# Tuning a nanobody against a molybdenum cofactor carrier

The target is the molybdenum cofactor carrier from Planctomycetia.

Target sequence: MRLVRVISGGQTGADRAALVAAKAAGLATGGWMPKGFLAHDGERPEFASLYGLREHESPRYPPRTALNVKESDATLRFATDWASPGEALTLKMIERYGRPHLDVTPGRGETVATVVEWLRHHDPHVLNVAGNSERTSPGIEAFVTAFLADVFAQLVRPI

Starting nanobody, numbered sequentially along the chain: EVQLVESGGRLVRTGGSLRLSCAASGLIGDMDFFSWFRQAPGKEREVVADILFKRGITWHADFVKGRFTISRDNAKNTVYLQMNSLKPEDTAVYYCARGHVYLTPSDFHWGQGTQVTVSS

Modelled complex:
Amino acid sequence: MRLVRVISGGQTGADRAALVAAKAAGLATGGWMPKGFLAHDGERPEFASLYGLREHESPRYPPRTALNVKESDATLRFATDWASPGEALTLKMIERYGRPHLDVTPGRGETVATVVEWLRHHDPHVLNVAGNSERTSPGIEAFVTAFLADVFAQLVRPI
Amino acid sequence: EVQLVESGGRLVRTGGSLRLSCAASGLIGDMDFFSWFRQAPGKEREVVADILFKRGITWHADFVKGRFTISRDNAKNTVYLQMNSLKPEDTAVYYCARGHVYLTPSDFHWGQGTQVTVSS
Repeated sequence: MRLVRVISGGQTGADRAALVAAKAAGLATGGWMPKGFLAHDGERPEFASLYGLREHESPRYPPRTALNVKESDATLRFATDWASPGEALTLKMIERYGRPHLDVTPGRGETVATVVEWLRHHDPHVLNVAGNSERTSPGIEAFVTAFLADVFAQLVRPI
Repeated sequence: EVQLVESGGRLVRTGGSLRLSCAASGLIGDMDFFSWFRQAPGKEREVVADILFKRGITWHADFVKGRFTISRDNAKNTVYLQMNSLKPEDTAVYYCARGHVYLTPSDFHWGQGTQVTVSS
């Protein structure tokens, strides 16, 4: 009945923010990255030890995105551009595996309280976080980091 | 605007070698992925190899490992498939495909294909 692990694809933006916020909140981290620990800002092999990320045999993104959805109980997404190829791919995998998801557009309706209630309702053991990269949505990494810090602070405290 | 032009397909004998080329038009981004696919008569199209063009990170299907090598030439915007130890089972139309690393095959840009025939 409680969140124990936050996973992502390790990309800049929402993915990276989730790992940073979850680790700071004392949650376990993980997830799959493309071959080479590939991200927009370079190859990140240090993420294996820092966040427990694993390297897929494929350098393409679809296989690791599929695994992150499949190996989680729910997916939380952050984006300002929902039409991007990355968001289209993630939605396709969510539908394939029948996982609950919640979409958060910064500044648009969904609050920390909304997300906390959604997480309490679905009670995931493993949460996947996805969304825009920093390249696609400049500033989203800082927003999601602060936002998830507040979310996790409410979840790890007794009601 | 993206165009892909394959070349190099021909008839070769079993055990022979062949190099396919795929010339790409337009700018190639740092997350642009190129693939070789093949389609034998009566079979579904299947991926042979992938390359992330700018970084040179590759993948090869198990059925071609040790025999085929994908590579690229940055200066020529060209991707290659070096095919060694060819078998009759390698007979197919070979396609070059290009997409952003997030895309699936339904959204790739496809070349016209080049025929490879491996005779006994």

All structures and binding effects here are computed rather than measured, so they may be mistaken.

## Round 1: T104M

The binder's T104, in CDR3, rests against P62 in a target helix. With T104M, predicted binding improves, and the variant becomes the incumbent, the best design so far.

Methionine keeps the same partner. Its longer, less polar side chain probably covers the proline ring better than threonine can.

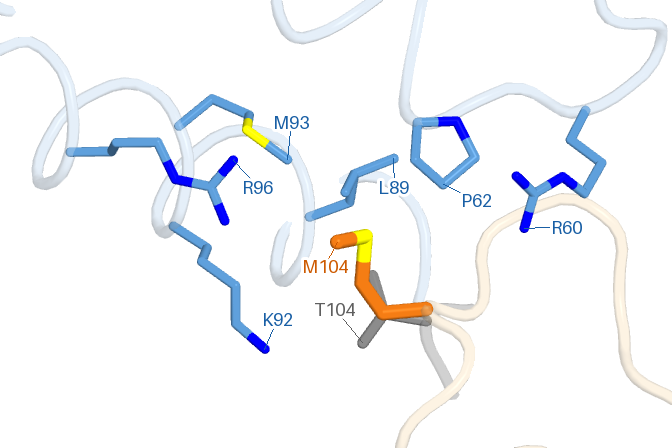
T104M near target R60, P62, L89, K92, M93 and R96, with the old side chain gray, the new one orange and target residues blue. These views use one predicted model apiece and draw its polar contacts as dashes; the discussion ignores those that don't recur across predictions.

## Round 2: D50Y

D50Y puts a tyrosine in CDR2, where the aspartate only grazes the target's R60. The computed verdict is strongly detrimental, so D50 stays.

No reliable binding position emerges, leaving no new contacts to interpret. The ring may be too bulky here, and losing a negative charge beside an arginine may also be costly.

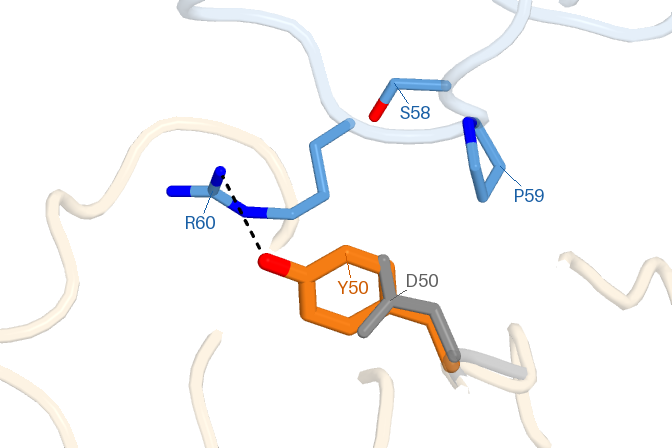
D50Y with target S58, P59 and R60.

## Round 3: L52V

L52V shortens a CDR2 side chain that leans on the target's L38. Against the incumbent, the variant is predicted to bind tighter, and it takes over.

Valine touches target P59 as well as L38, and elsewhere the binder's Y102 picks up a hydrogen bond to target Q11. A more compact hydrophobic residue may let the binder settle closer against these target loops.

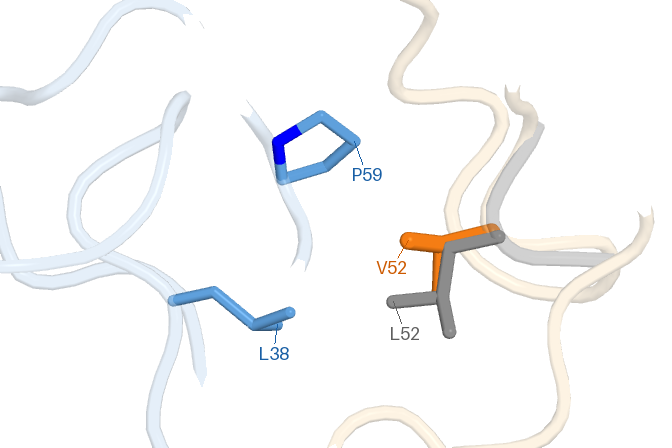
L52V beside target L38 and P59.

## Round 4: R55L

In CDR2, R55 lies against target L38 and hydrogen-bonds to the backbone of target A39. Once R55L is introduced, the nanobody is expected to bind more weakly, and the mutation is dropped.

The binder adopts a different pose, with its leucine against target K92. A leucine side chain cannot donate a hydrogen bond, which suggests that the arginine's link to the backbone helps hold the binder in place.

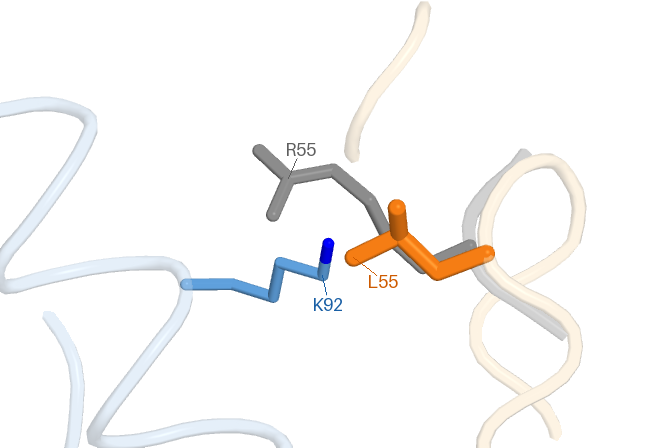
R55L with target K92, the old binder superimposed on the new pose.

## Round 5: Y102E

Y102 in CDR3 hydrogen-bonds to target Q11 and H40 and nestles against H40, Y61, P85 and G86. Under Y102E, modelled binding improves, and the glutamate is carried forward.

E102 keeps the contact with target Y61 and forms a hydrogen bond to the backbone of target G86. A backbone NH is a good partner for a carboxylate, which may make up for losing the ring. Still, the contacts alone do not fully explain the gain.

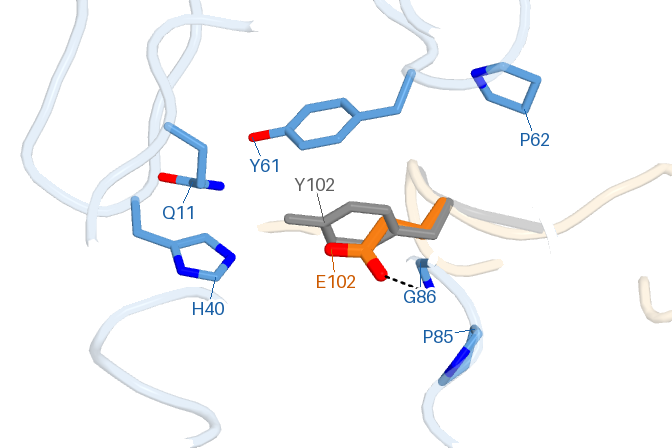
Y102E among target Q11, H40, Y61, P62, P85 and G86.

## Round 6: M104G

M104G removes the CDR3 side chain that covers target P62. The prediction comes back detrimental, and the incumbent keeps its methionine.

Glycine merely brushes target R60. The binder's M31 also loses touch with target Y61, while its E102 trades the bond to target G86 for one to H40. With methionine ahead of both threonine and glycine, this position seems to reward nonpolar reach.

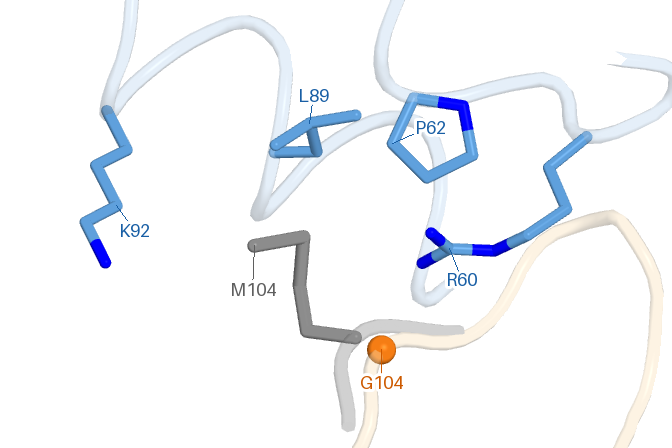
M104G near target R60, P62, L89 and K92.

## Round 7: M31L

M31 in CDR1 sits against the target's L38, H40 and Y61. Compared with the incumbent, the M31L variant is predicted to bind less tightly and is set aside.

Leucine holds on to L38 and H40 but no longer meets Y61. Both side chains are hydrophobic, so the likely difference is shape: methionine is longer, unbranched and more flexible.

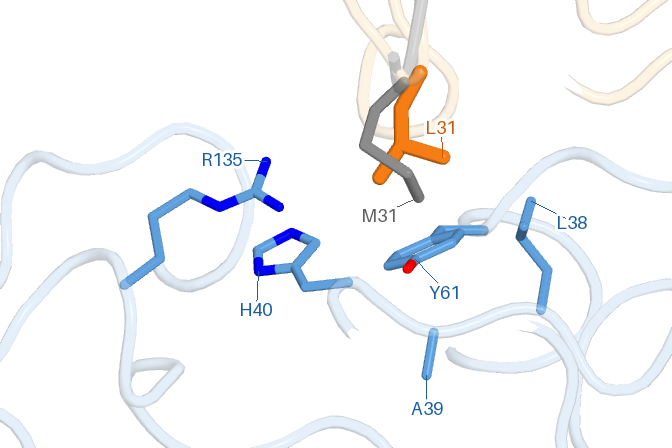
M31L with target L38, A39, H40, Y61 and R135.

## Round 8: F33V

The ring of F33, in CDR1, presses on target R60. With F33V in place, the nanobody becomes a tighter binder in the prediction, and this is the new incumbent.

Valine still touches R60, and the binder's D50 now forms a salt bridge with that arginine. The smaller side chain plausibly gives the opposite charges room to meet.

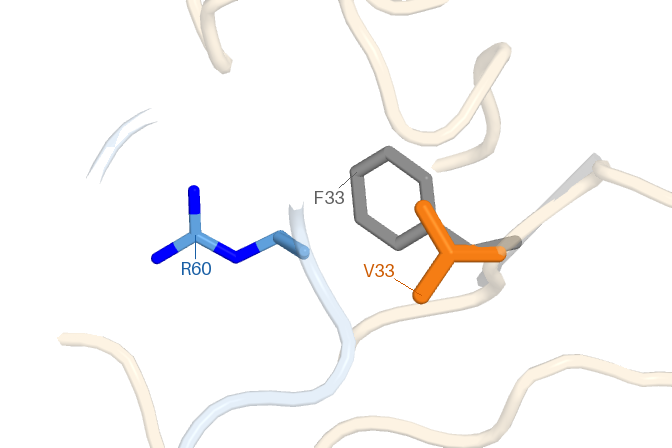
F33V next to target R60.

## Round 9: I57F

I57 in CDR2 contacts the target loop residues K35, L38 and E43. Predicted binding is essentially preserved under I57F, so the incumbent stands.

Phenylalanine keeps those partners and adds target G36, but the binder's W59 loses contact with target P59. The gain and the loss may simply cancel.

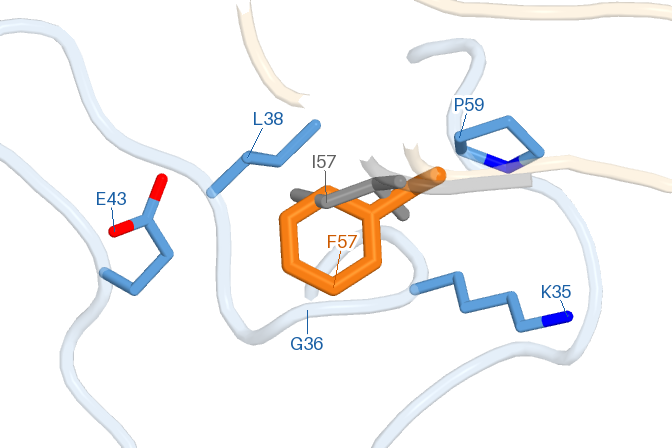
I57F among target K35, G36, L38, E43 and P59.

## Round 10: T58N

T58N changes a CDR2 residue that hydrogen-bonds to target K35 through its own backbone. The computed effect is inconsequential, and T58 remains.

Asparagine makes the same bond, probably because a main-chain contact asks little of the side chain. Elsewhere, the binder's R55 loses its bond to target A39 but also escapes the nearby positive charge of target R135, changes that may offset each other.

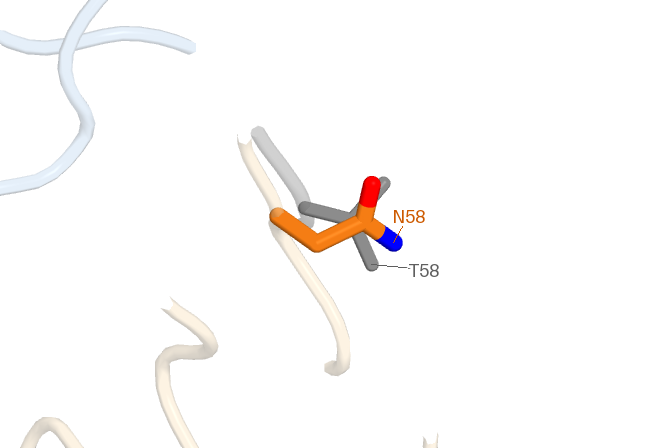
T58N, with no target residue near enough to be drawn.

## Round 11: R55L

R55L returns on the current incumbent. Here the binder's R55 touches target L38, bonds to the A39 backbone and forms a salt bridge with E43, while lying close to the like-charged R135. Next to the incumbent, the variant is predicted to bind far more weakly, so the arginine stays.

The pose changes again, this time bringing the leucine to target P85. Arginine's polar links appear to outweigh any repulsion, and having a salt bridge to lose may explain why the penalty is larger than in round 4.

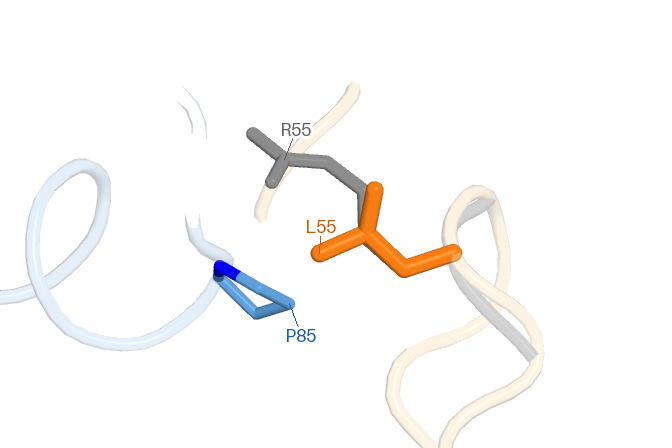
R55L with target P85, the old binder overlaid on the new pose.

## Round 12: V33Y

V33Y restores an aromatic ring where the CDR1 valine meets target R60. With this mutation, the nanobody is expected to become a much weaker binder, and V33 is retained.

Tyrosine still contacts R60, but the salt bridge from the binder's D50 disappears. That bridge is absent with both phenylalanine and tyrosine at position 33, suggesting that a large ring gets in its way.

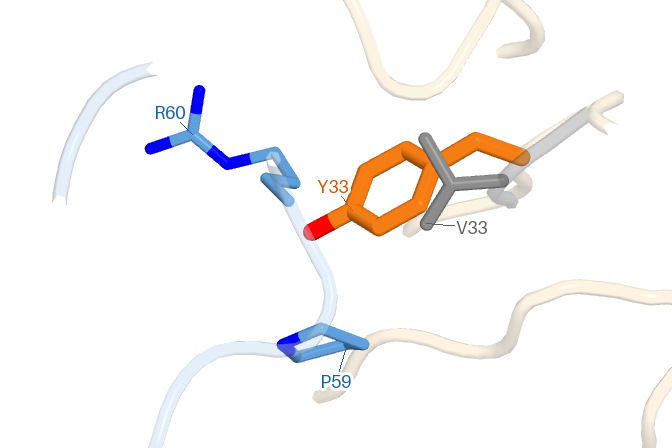
V33Y beside target P59 and R60.

## Round 13: D50K

The binder's D50 now rests on target P59 and pairs with R60, and D50K reverses its charge. Modelled binding is severely impaired, leaving the incumbent unchanged.

The binder shifts to another pose, where its lysine forms a salt bridge with target D81. Repulsion from R60 is a likely cause. Together with D50Y, this points to a need for a small acidic side chain here.

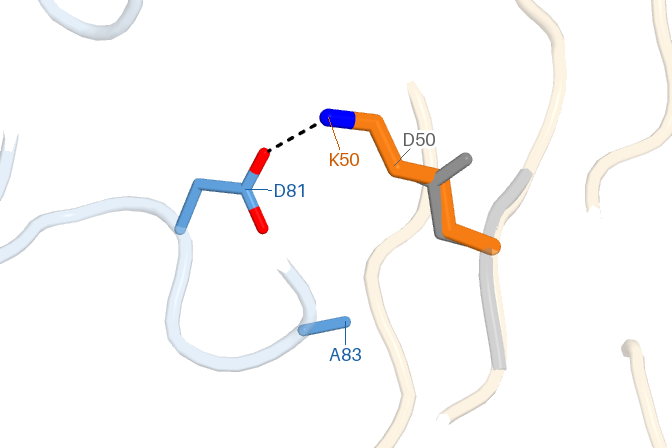
D50K with target D81 and A83, the old binder superimposed on the new pose.

## Round 14: M31F

M31F places a ring where the CDR1 methionine spans target L38, H40 and Y61. The predicted verdict is detrimental, and the mutation is not kept.

Phenylalanine touches target L38, A39 and H40 but, like leucine, misses Y61. The binder's D30 also loses its salt bridge with target R135, and its R55 gives up the bond to target A39 while moving clear of R135. The rigid ring seems to disturb its neighbors without matching methionine's reach.

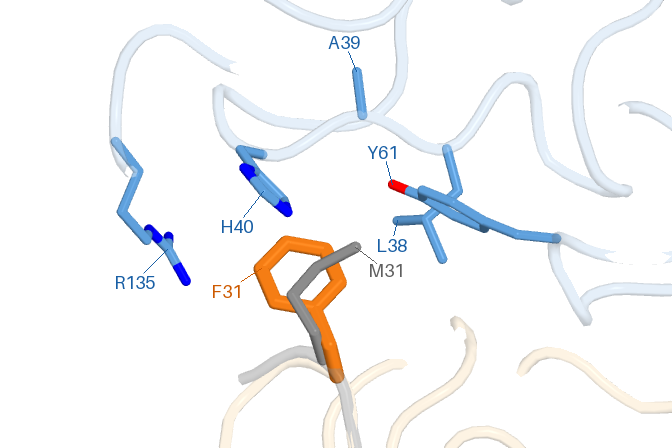
M31F among target L38, A39, H40, Y61 and R135.

## Round 15: M31K

M31K swaps the same methionine, still against target L38, H40 and Y61, for another long, unbranched residue. Relative to the incumbent, the variant is computed to bind far more weakly, so M31 stays.

The binder cannot be placed with confidence, so contacts offer no explanation. Lysine has the flexibility, but burying its charge against leucine and aromatic rings is probably expensive.

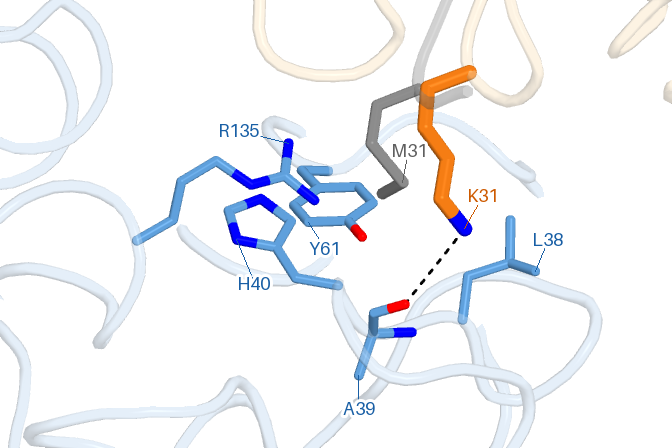
M31K near target L38, A39, H40, Y61 and R135.

## What the predictions favor

The best design overall is the round 8 variant, which carries F33V/L52V/Y102E/T104M and is predicted to bind far better than the start.

Final sequence: EVQLVESGGRLVRTGGSLRLSCAASGLIGDMDVFSWFRQAPGKEREVVADIVFKRGITWHADFVKGRFTISRDNAKNTVYLQMNSLKPEDTAVYYCARGHVELMPSDFHWGQGTQVTVSS

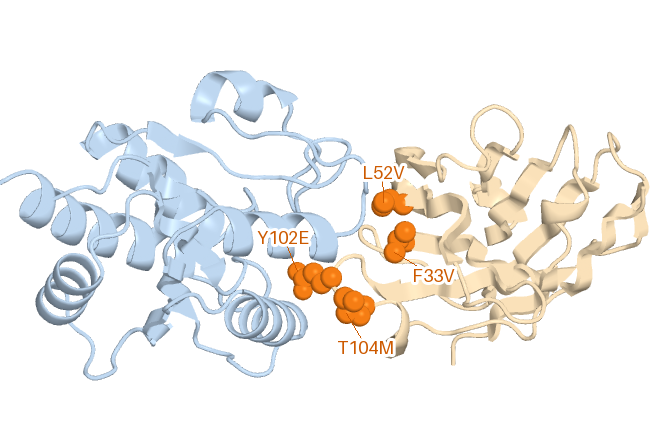
The final complex, with the target pale blue, the binder pale orange and the side chains that differ from the start as orange spheres.

The predictions favor complementary charges in CDR2: an aspartate at binder position 50 for target R60, and an arginine at 55 for target E43 and the A39 backbone. Nearby, compact hydrophobic residues do best. Valine at 33 appears to leave room for the D50 salt bridge, and valine at 52 fits against target L38 and P59.

Long, flexible, nonpolar side chains are preferred at binder positions 31, facing target L38, H40 and Y61, and 104, facing P62. At 102, beside target Y61, glutamate beats tyrosine. Positions 57 and 58 look more forgiving, accepting phenylalanine and asparagine respectively. The modelled interface also joins binder D30 to target R135, W59 to target E57 and P59, V101 to target Y61, and L103 to target P85, though no round varies these positions.

The changes to avoid, on these predictions, are an aromatic ring at 33, a bulky or positive residue at 50, leucine at 55, glycine at 104, and a branched, aromatic or positively charged side chain at 31.